Target, an immunity protein 35 domain-containing protein from Pedobacter: MRQLDLVTEELEAYLNEKYKYVDDSLVVLSDDTIDRGQYWLFFYINRKYLETNDLSDIIVGNAPIIINKLTGEKHTTGTVYSIEYYMNEYEKKLMR

Starting binder, a nanobody numbered sequentially along its chain: QVQLVESGGGLVQPRGSLRLSCAASGFTDNIFIMSWYRQAPGKEREMVSTIFINSGRTNYSDSVKGRFTISRDNAKNTVYLHMNSLKPEDTAVYYCNAATYASVPWGQGTQVTVSS

Predicted starting complex, target first:
Amino acid sequence: MRQLDLVTEELEAYLNEKYKYVDDSLVVLSDDTIDRGQYWLFFYINRKYLETNDLSDIIVGNAPIIINKLTGEKHTTGTVYSIEYYMNEYEKKLMR
Amino acid sequence: QVQLVESGGGLVQPRGSLRLSCAASGFTDNIFIMSWYRQAPGKEREMVSTIFINSGRTNYSDSVKGRFTISRDNAKNTVYLHMNSLKPEDTAVYYCNAATYASVPWGQGTQVTVSS
């Protein structure tokens, strides 16, 4: 079984491998993580916005990330539909 | 998408109180941060208070700490700004803002005027 704290740190590192902006980084909002039994749903945002509180610094496109507790597999949700829609679609896959 | 409607602004005497409301509608489960900003005449817009929707963690600008409180109604996708000990310096248009994964919608603003 995977531990939440370790998975959170690994996810944050993974997200920052792809985030290539000077003087900024991505932060997992660990207090907001949703536990759905078989998976976690993680939220994240950029550090610069958290520090400045300036809306010109905020990012979008930061779709929440699902991580399967058993396999560790990452699944990026999306920005077009509600988060409930993405969770329901993922859960349908788990039942198959 | 998400639409935001502010209410509760008005004219108030110094040291008075007001409660602002921001009602969200649309795809509201996509909202993960809600904030109040304000803009006084001739000044840039500034953050007043922020709430993280899932954790409930709050932040305040130094100018309002101890006087203002942000809160939300879990049943009604509504965020409040409880303003106490109002000063003339608090006179501004107050804007509600939400952060989603796709956009950062704003309300139209509500005027707060604290008589000098």
């Amino acid at each position: 079984m995977r531990q939440l704290d370790l998975v959170t740190e690994e996810l944050e590192a993974y997200l920052n491998e792809k985030y290539k902006y000077v003087d900024d980084s991505l932060v997992v909002l660990s207090d907001d993580t949703i536990d759905r039994g078989q998976y976690w749903l993680f939220f994240y945002i950029n550090r610069k916005y958290l520090e400045t509180n300036d809306l010109s610094d905020i990012i979008v496109g930061n779709a929440p990330i699902i991580i399967n507790k058993l396999t560790g597999e990452k699944h990026t949700t999306g920005t077009v539909y509600s988060i409930e829609y993405y969770m329901n679609e993922y859960e349908k896959k788990l039942m198959r | 998408q998400v639409q935001l409607v502010e209410s509760g602004g008005g004219l108030v005497q110094p040291r008075g109180s007001l409660r602002l409301s921001c009602a969200a509608s649309g795809f509201t489960d996509n909202i993960f941060i809600m904030s109040w900003y304000r803009q006084a005449p001739g000044k840039e817009r500034e953050m007043v208070s922020t709430i993280f929707i899932n954790s409930g963690r709050t932040n305040y600008s130094d100018s309002v700490k101890g006087r203002f409180t942000i809160s939300r109604d879990n049943a009604k996708n509504t965020v409040y700004l409880h303003m106490n000990s109002l000063k003339p310096e608090d006179t501004a248009v107050y804007y509600c803002n939400a952060a989603t994964y796709a956009s950062v919608p704003w309300g139209q603003g509500t005027q707060v005027t604290v008589s000098s």

The site on the target ran from L29, D31 and D32 across the strand residues F43 and I45 to Y49, L50, N53, L55 and I58, and took in V60 to A63 and T79 to E84. The nanobody met it with all three CDRs and part of its framework. All structures and binding outcomes here were computed, not measured.

The first variant carried I33->K in CDR1, where the isoleucine only grazed the target's I45 and Y49. With lysine installed, the nanobody was predicted to be an inferior binder. No reliable pose emerged, so the cause is uncertain, though a charge may have been unwelcome beside these largely nonpolar side chains.

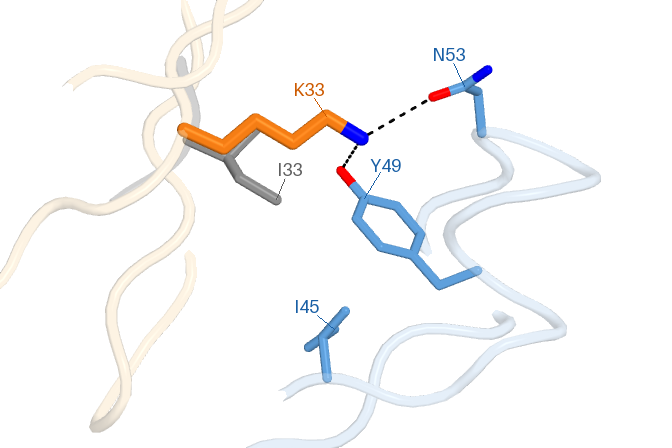
I33->K near the target's I45, Y49 and N53, with the old side chain gray, the new one orange and target residues blue. Only one of the repeated predictions is pictured each time, with dashes for its possible hydrogen bonds; the text counts only contacts that most of the models share.

Next door, F32->T replaced a ring that lay against the target's L29 and I45. The prediction flagged a gain in affinity, and the edit was kept. Threonine touched the target's L29 and F43, while in CDR3, Y101 gained hydrogen bonds to the backbone of the target's Y81 and I83, and A102 reached the target's T79. Some contacts went, including the hydrogen bond from the binder's S55 side chain to the target's D32. The smaller residue probably let the nanobody settle differently.

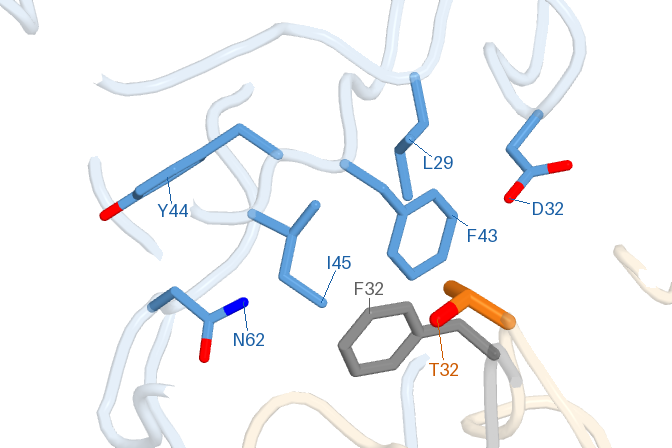
F32->T among the target's L29, D32, F43, I45 and N62.

A102->P altered the CDR3 alanine now resting on the target's T79. As a result, predicted affinity fell sharply. The complex could not be modelled with confidence, but proline restricts the backbone and removes an amide hydrogen, either of which might have upset the loop.

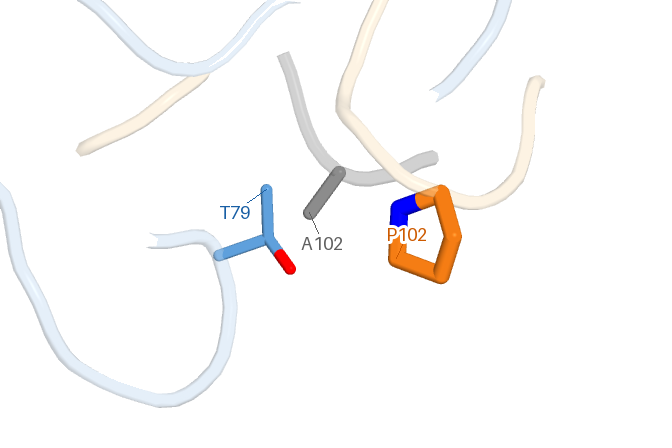
A102->P beside the target's T79.

N30->E changed a CDR1 asparagine that hydrogen-bonded to the backbone of the target's I83. This variant was predicted to bind far more weakly than the best design so far. Glutamate lost the bond and merely brushed the target's Y81 and S82. It is longer than asparagine, charged and unable to donate a hydrogen bond, which may have made it a poor partner for this backbone.

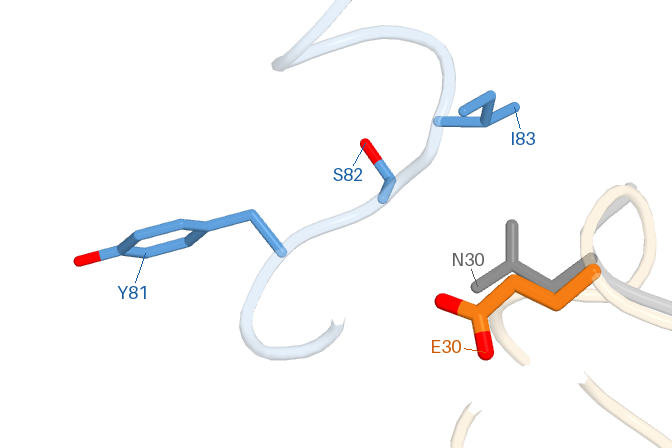
N30->E with the target's Y81, S82 and I83.

Y101->A removed a well-connected CDR3 side chain. The tyrosine lay against the target's F43, N62, P64 and T79 and hydrogen-bonded to the backbone of Y81 and I83, while its own backbone paired with the target's G61. The model estimated that the edit boosted binding, and it joined F32->T in the best design so far. Alanine retained the G61 bond and the N62 contact, and the binder's D29 gained packing on the target's S82 and hydrogen bonds to the backbone of I83 and E84. Removing the ring apparently let CDR1 engage that stretch more closely.

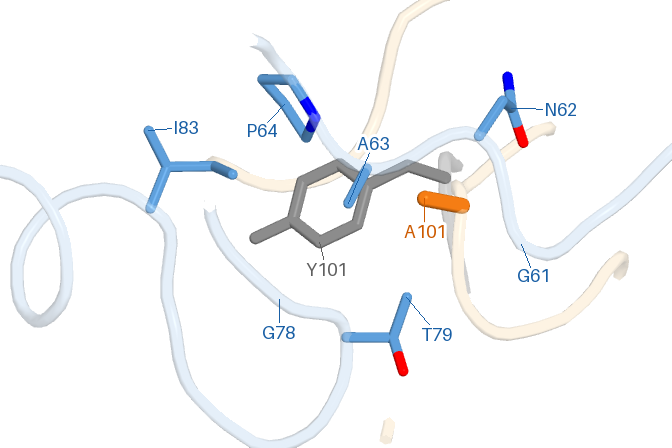
Y101->A with the target's G61 to P64, T79 and I83.

A99->L enlarged a CDR3 alanine that scarcely reached the target's I58. With leucine in place, the nanobody was expected to be a much poorer binder. Leucine did pack against the target's I45, Y49 and I58, but the binder's Y37 lost a hydrogen bond to Y49, and its N97 came off the target's L55. The added bulk may have propped the neighbouring surfaces apart.

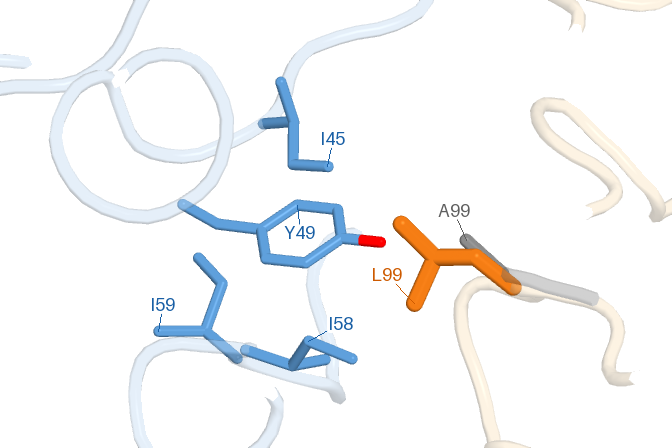
A99->L among the target's I45, Y49, I58 and I59.

In CDR2, F52->L exchanged a phenylalanine that sat on the target's L29 and L50. The calculation flagged a large loss of affinity. It gave no trustworthy pose, so I can only suggest that leucine, though also hydrophobic, was too small or the wrong shape to replace the flat ring.

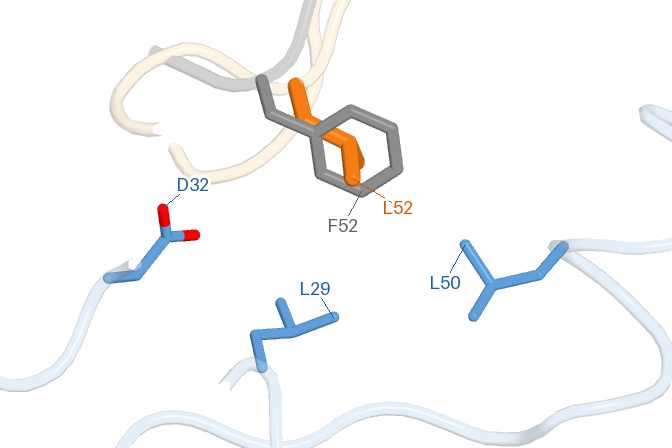
F52->L near the target's L29, D32 and L50.

A101->L changed the alanine that paired with the target's G61 backbone and touched N62. Predicted affinity dropped steeply as a result. Leucine kept both contacts and added the target's P64 and T79, and a few new contacts appeared elsewhere. However, the binder's D29 lost its packing and hydrogen bond at the target's I83, and the binder's F27 left the target's S82. Bulk at position 101 seemed to compete with the seating of CDR1.

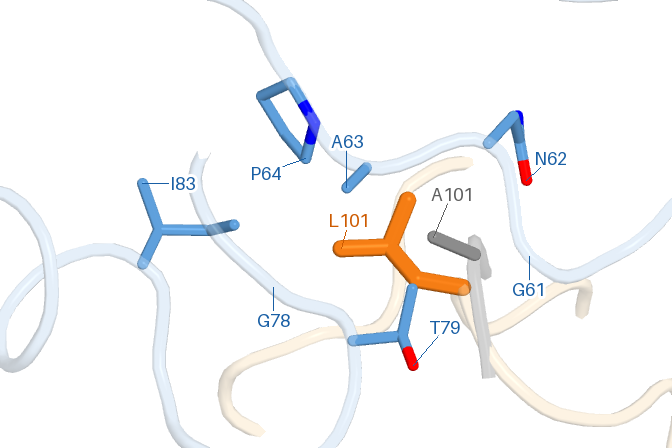
A101->L with the target's G61 to P64, T79 and I83.

N30->E was then tried in the design with alanine at 101, where the asparagine hydrogen-bonded to the backbone of the target's Y81 and I83 and packed on I83. The variant was computed to be a far weaker binder than the best design so far. Glutamate kept only the packing, and the binder's A102 lost the target's T79. In both backgrounds, the missing backbone hydrogen bonds were the likeliest cause.

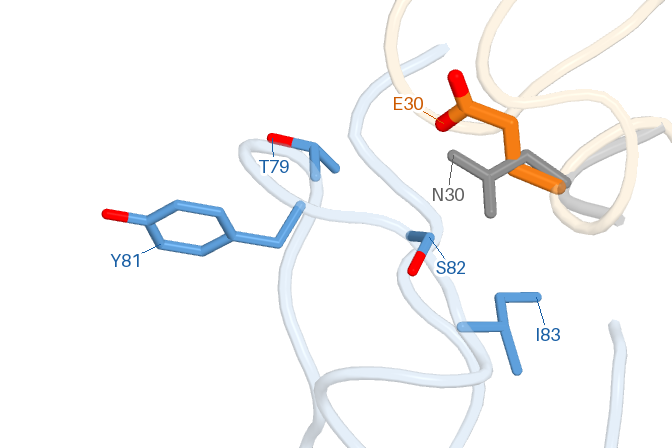
N30->E with the target's T79, Y81, S82 and I83.

A99->T made a modest addition to the alanine lying just within reach of the target's I58. The model estimated that it diminished binding, though less than leucine had. Threonine packed on I58, yet the binder's Y37 and N97 again lost their contacts with the target's Y49 and L55. Even a small branched side chain appeared to crowd this spot.

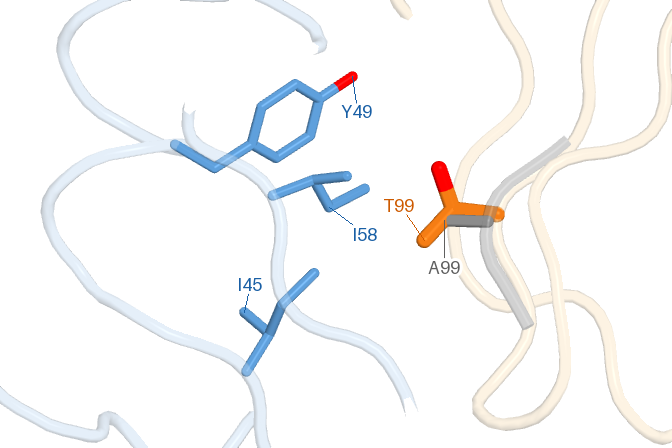
A99->T near the target's I45, Y49 and I58.

D29->L replaced a CDR1 aspartate that packed on the target's S82 and I83 and hydrogen-bonded to the backbone of I83 and E84, although it sat close to the like charge of E84. With this edit, the nanobody was predicted to be a markedly inferior binder. Leucine hardly touched S82 and I83. The binder's F27 lost the target's S82, and its A101 traded the target's N62 for T79. Any relief of repulsion was probably outweighed by the loss of polar contacts.

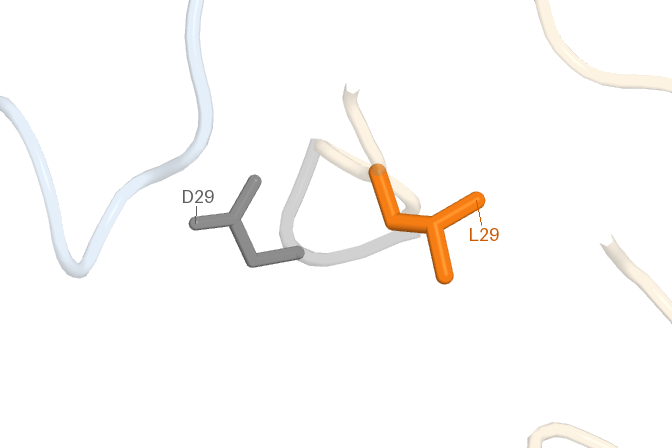
D29->L, with the old binder laid onto the new pose and no target residue close enough to be drawn.

D29->R reversed the charge of that same aspartate, which was bonded to the target's I83 and E84 backbone. The prediction pointed to essentially unchanged affinity, and aspartate stayed. Arginine gave up the backbone bonds but packed on I83 and E84 and formed a salt bridge with E84. One polar attachment seemed to substitute for another, an option leucine had lacked.

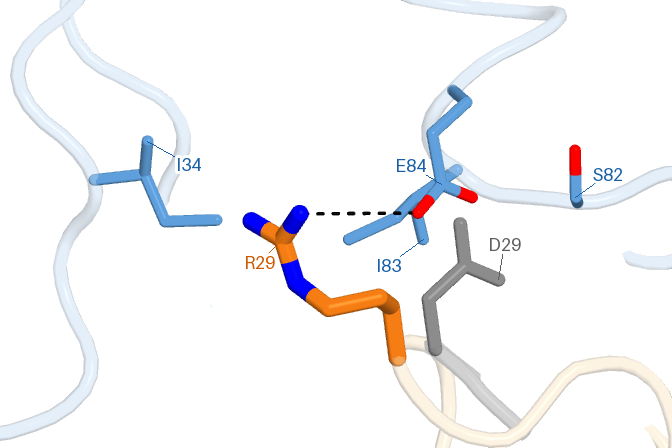
D29->R with the target's I34, S82, I83 and E84.

S35->V, at the end of CDR1, changed a serine in only glancing contact with the target's Y49. As a result, computed affinity decreased greatly. There was no dependable pose, and so slight a contact does not explain the loss.

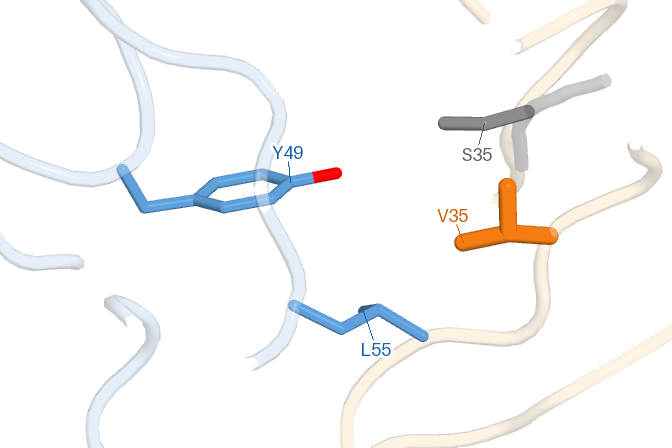
S35->V near the target's Y49 and L55.

A99->F put a ring in place of the alanine that skimmed the target's I58. This variant was predicted to bind much more weakly than the best design so far. Phenylalanine packed on the target's I45 and I58, but the binder's A102 came away from the target's T79. The lost contact differed from those seen with leucine and threonine, yet each larger residue seemed to gain local packing by displacing something else.

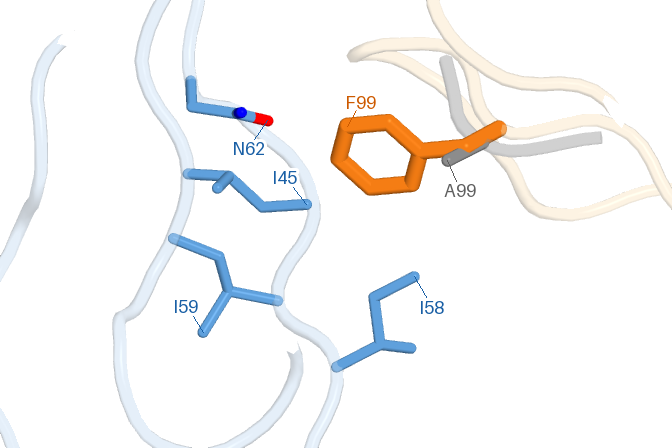
A99->F among the target's I45, I58, I59 and N62.

N54->R lengthened a CDR2 residue that rested against the target's D32. The model estimated that it strengthened binding, and it was carried forward. Arginine formed a salt bridge with D32 and packed on the target's F43, and the binder's A101 picked up the target's T79. The binder's T32 lost F43, and its S55 let go of the target's D31 and D32. Arginine probably repaid those losses by offering both a charge for the aspartate and a long side chain for the ring.

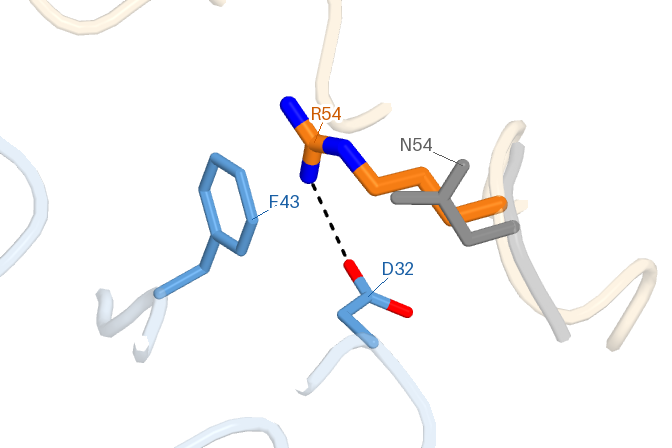
N54->R with the target's D32 and F43.

A101->Y restored the original tyrosine where alanine now paired with the target's G61 backbone and touched N62 and T79. With tyrosine back, the nanobody was predicted to be a poorer binder. The ring lay against the target's F43 and N62 to P64, the G61 bond survived, and the binder's S55 regained the target's D31 and D32. But the binder's D29 lost its packing on the target's S82 and I83 and its bond to the I83 backbone, again suggesting that a large residue at 101 unseated CDR1.

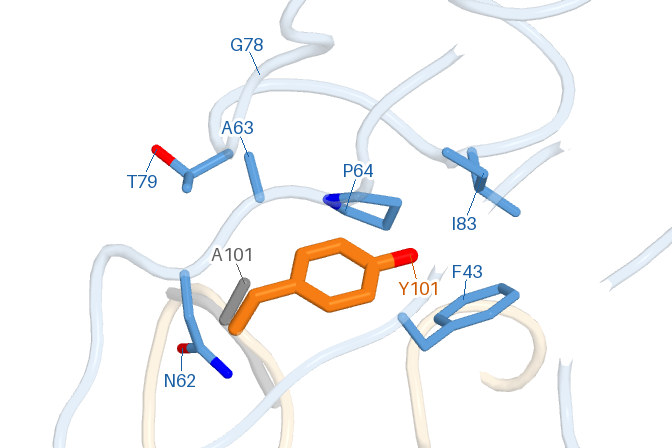
A101->Y with the target's F43, N62 to P64, T79 and I83.

The best design overall carried F32->T + N54->R + Y101->A. It had a confidently modelled interface and was predicted to bind far better than the starting nanobody.

Its sequence was: QVQLVESGGGLVQPRGSLRLSCAASGFTDNITIMSWYRQAPGKEREMVSTIFIRSGRTNYSDSVKGRFTISRDNAKNTVYLHMNSLKPEDTAVYYCNAATAASVPWGQGTQVTVSS

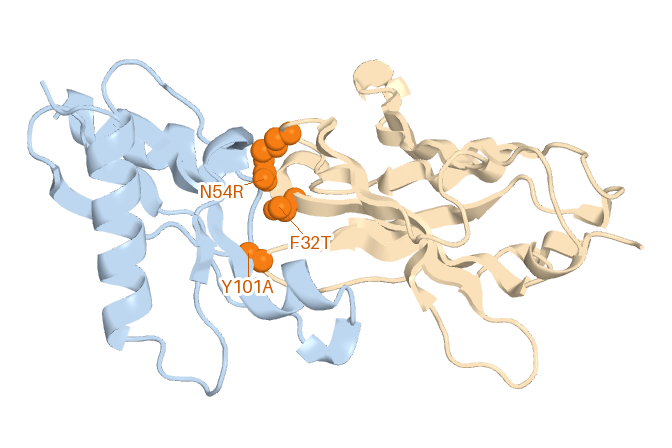
The whole final complex, with the target pale blue, the binder pale orange and the side chains that differ from the start as orange spheres.

Against this target, the predictions favored a CDR1 seated closely on the target's Y81 to E84. That meant asparagine at binder position 30 and a residue at 29 able to make polar contacts, with aspartate and arginine serving about equally. In CDR2 they favored arginine at 54 for the target's D32 and F43, and phenylalanine at 52 on the target's L50. Small side chains did best elsewhere: threonine at 32, and alanine at 99, 101 and 102, with the backbone of 101 bonded to the target's G61. The binder's Y37, M47, N97, V104 and W106 covered the target's Y49, N53, L55 and I58, though none of them was varied.

The predictions disfavored lysine at 33, valine at 35, glutamate at 30, leucine at 29 or 52, and proline at 102. Most consistently they disfavored bulk at 99 and 101, where extra local packing came at the expense of contacts elsewhere.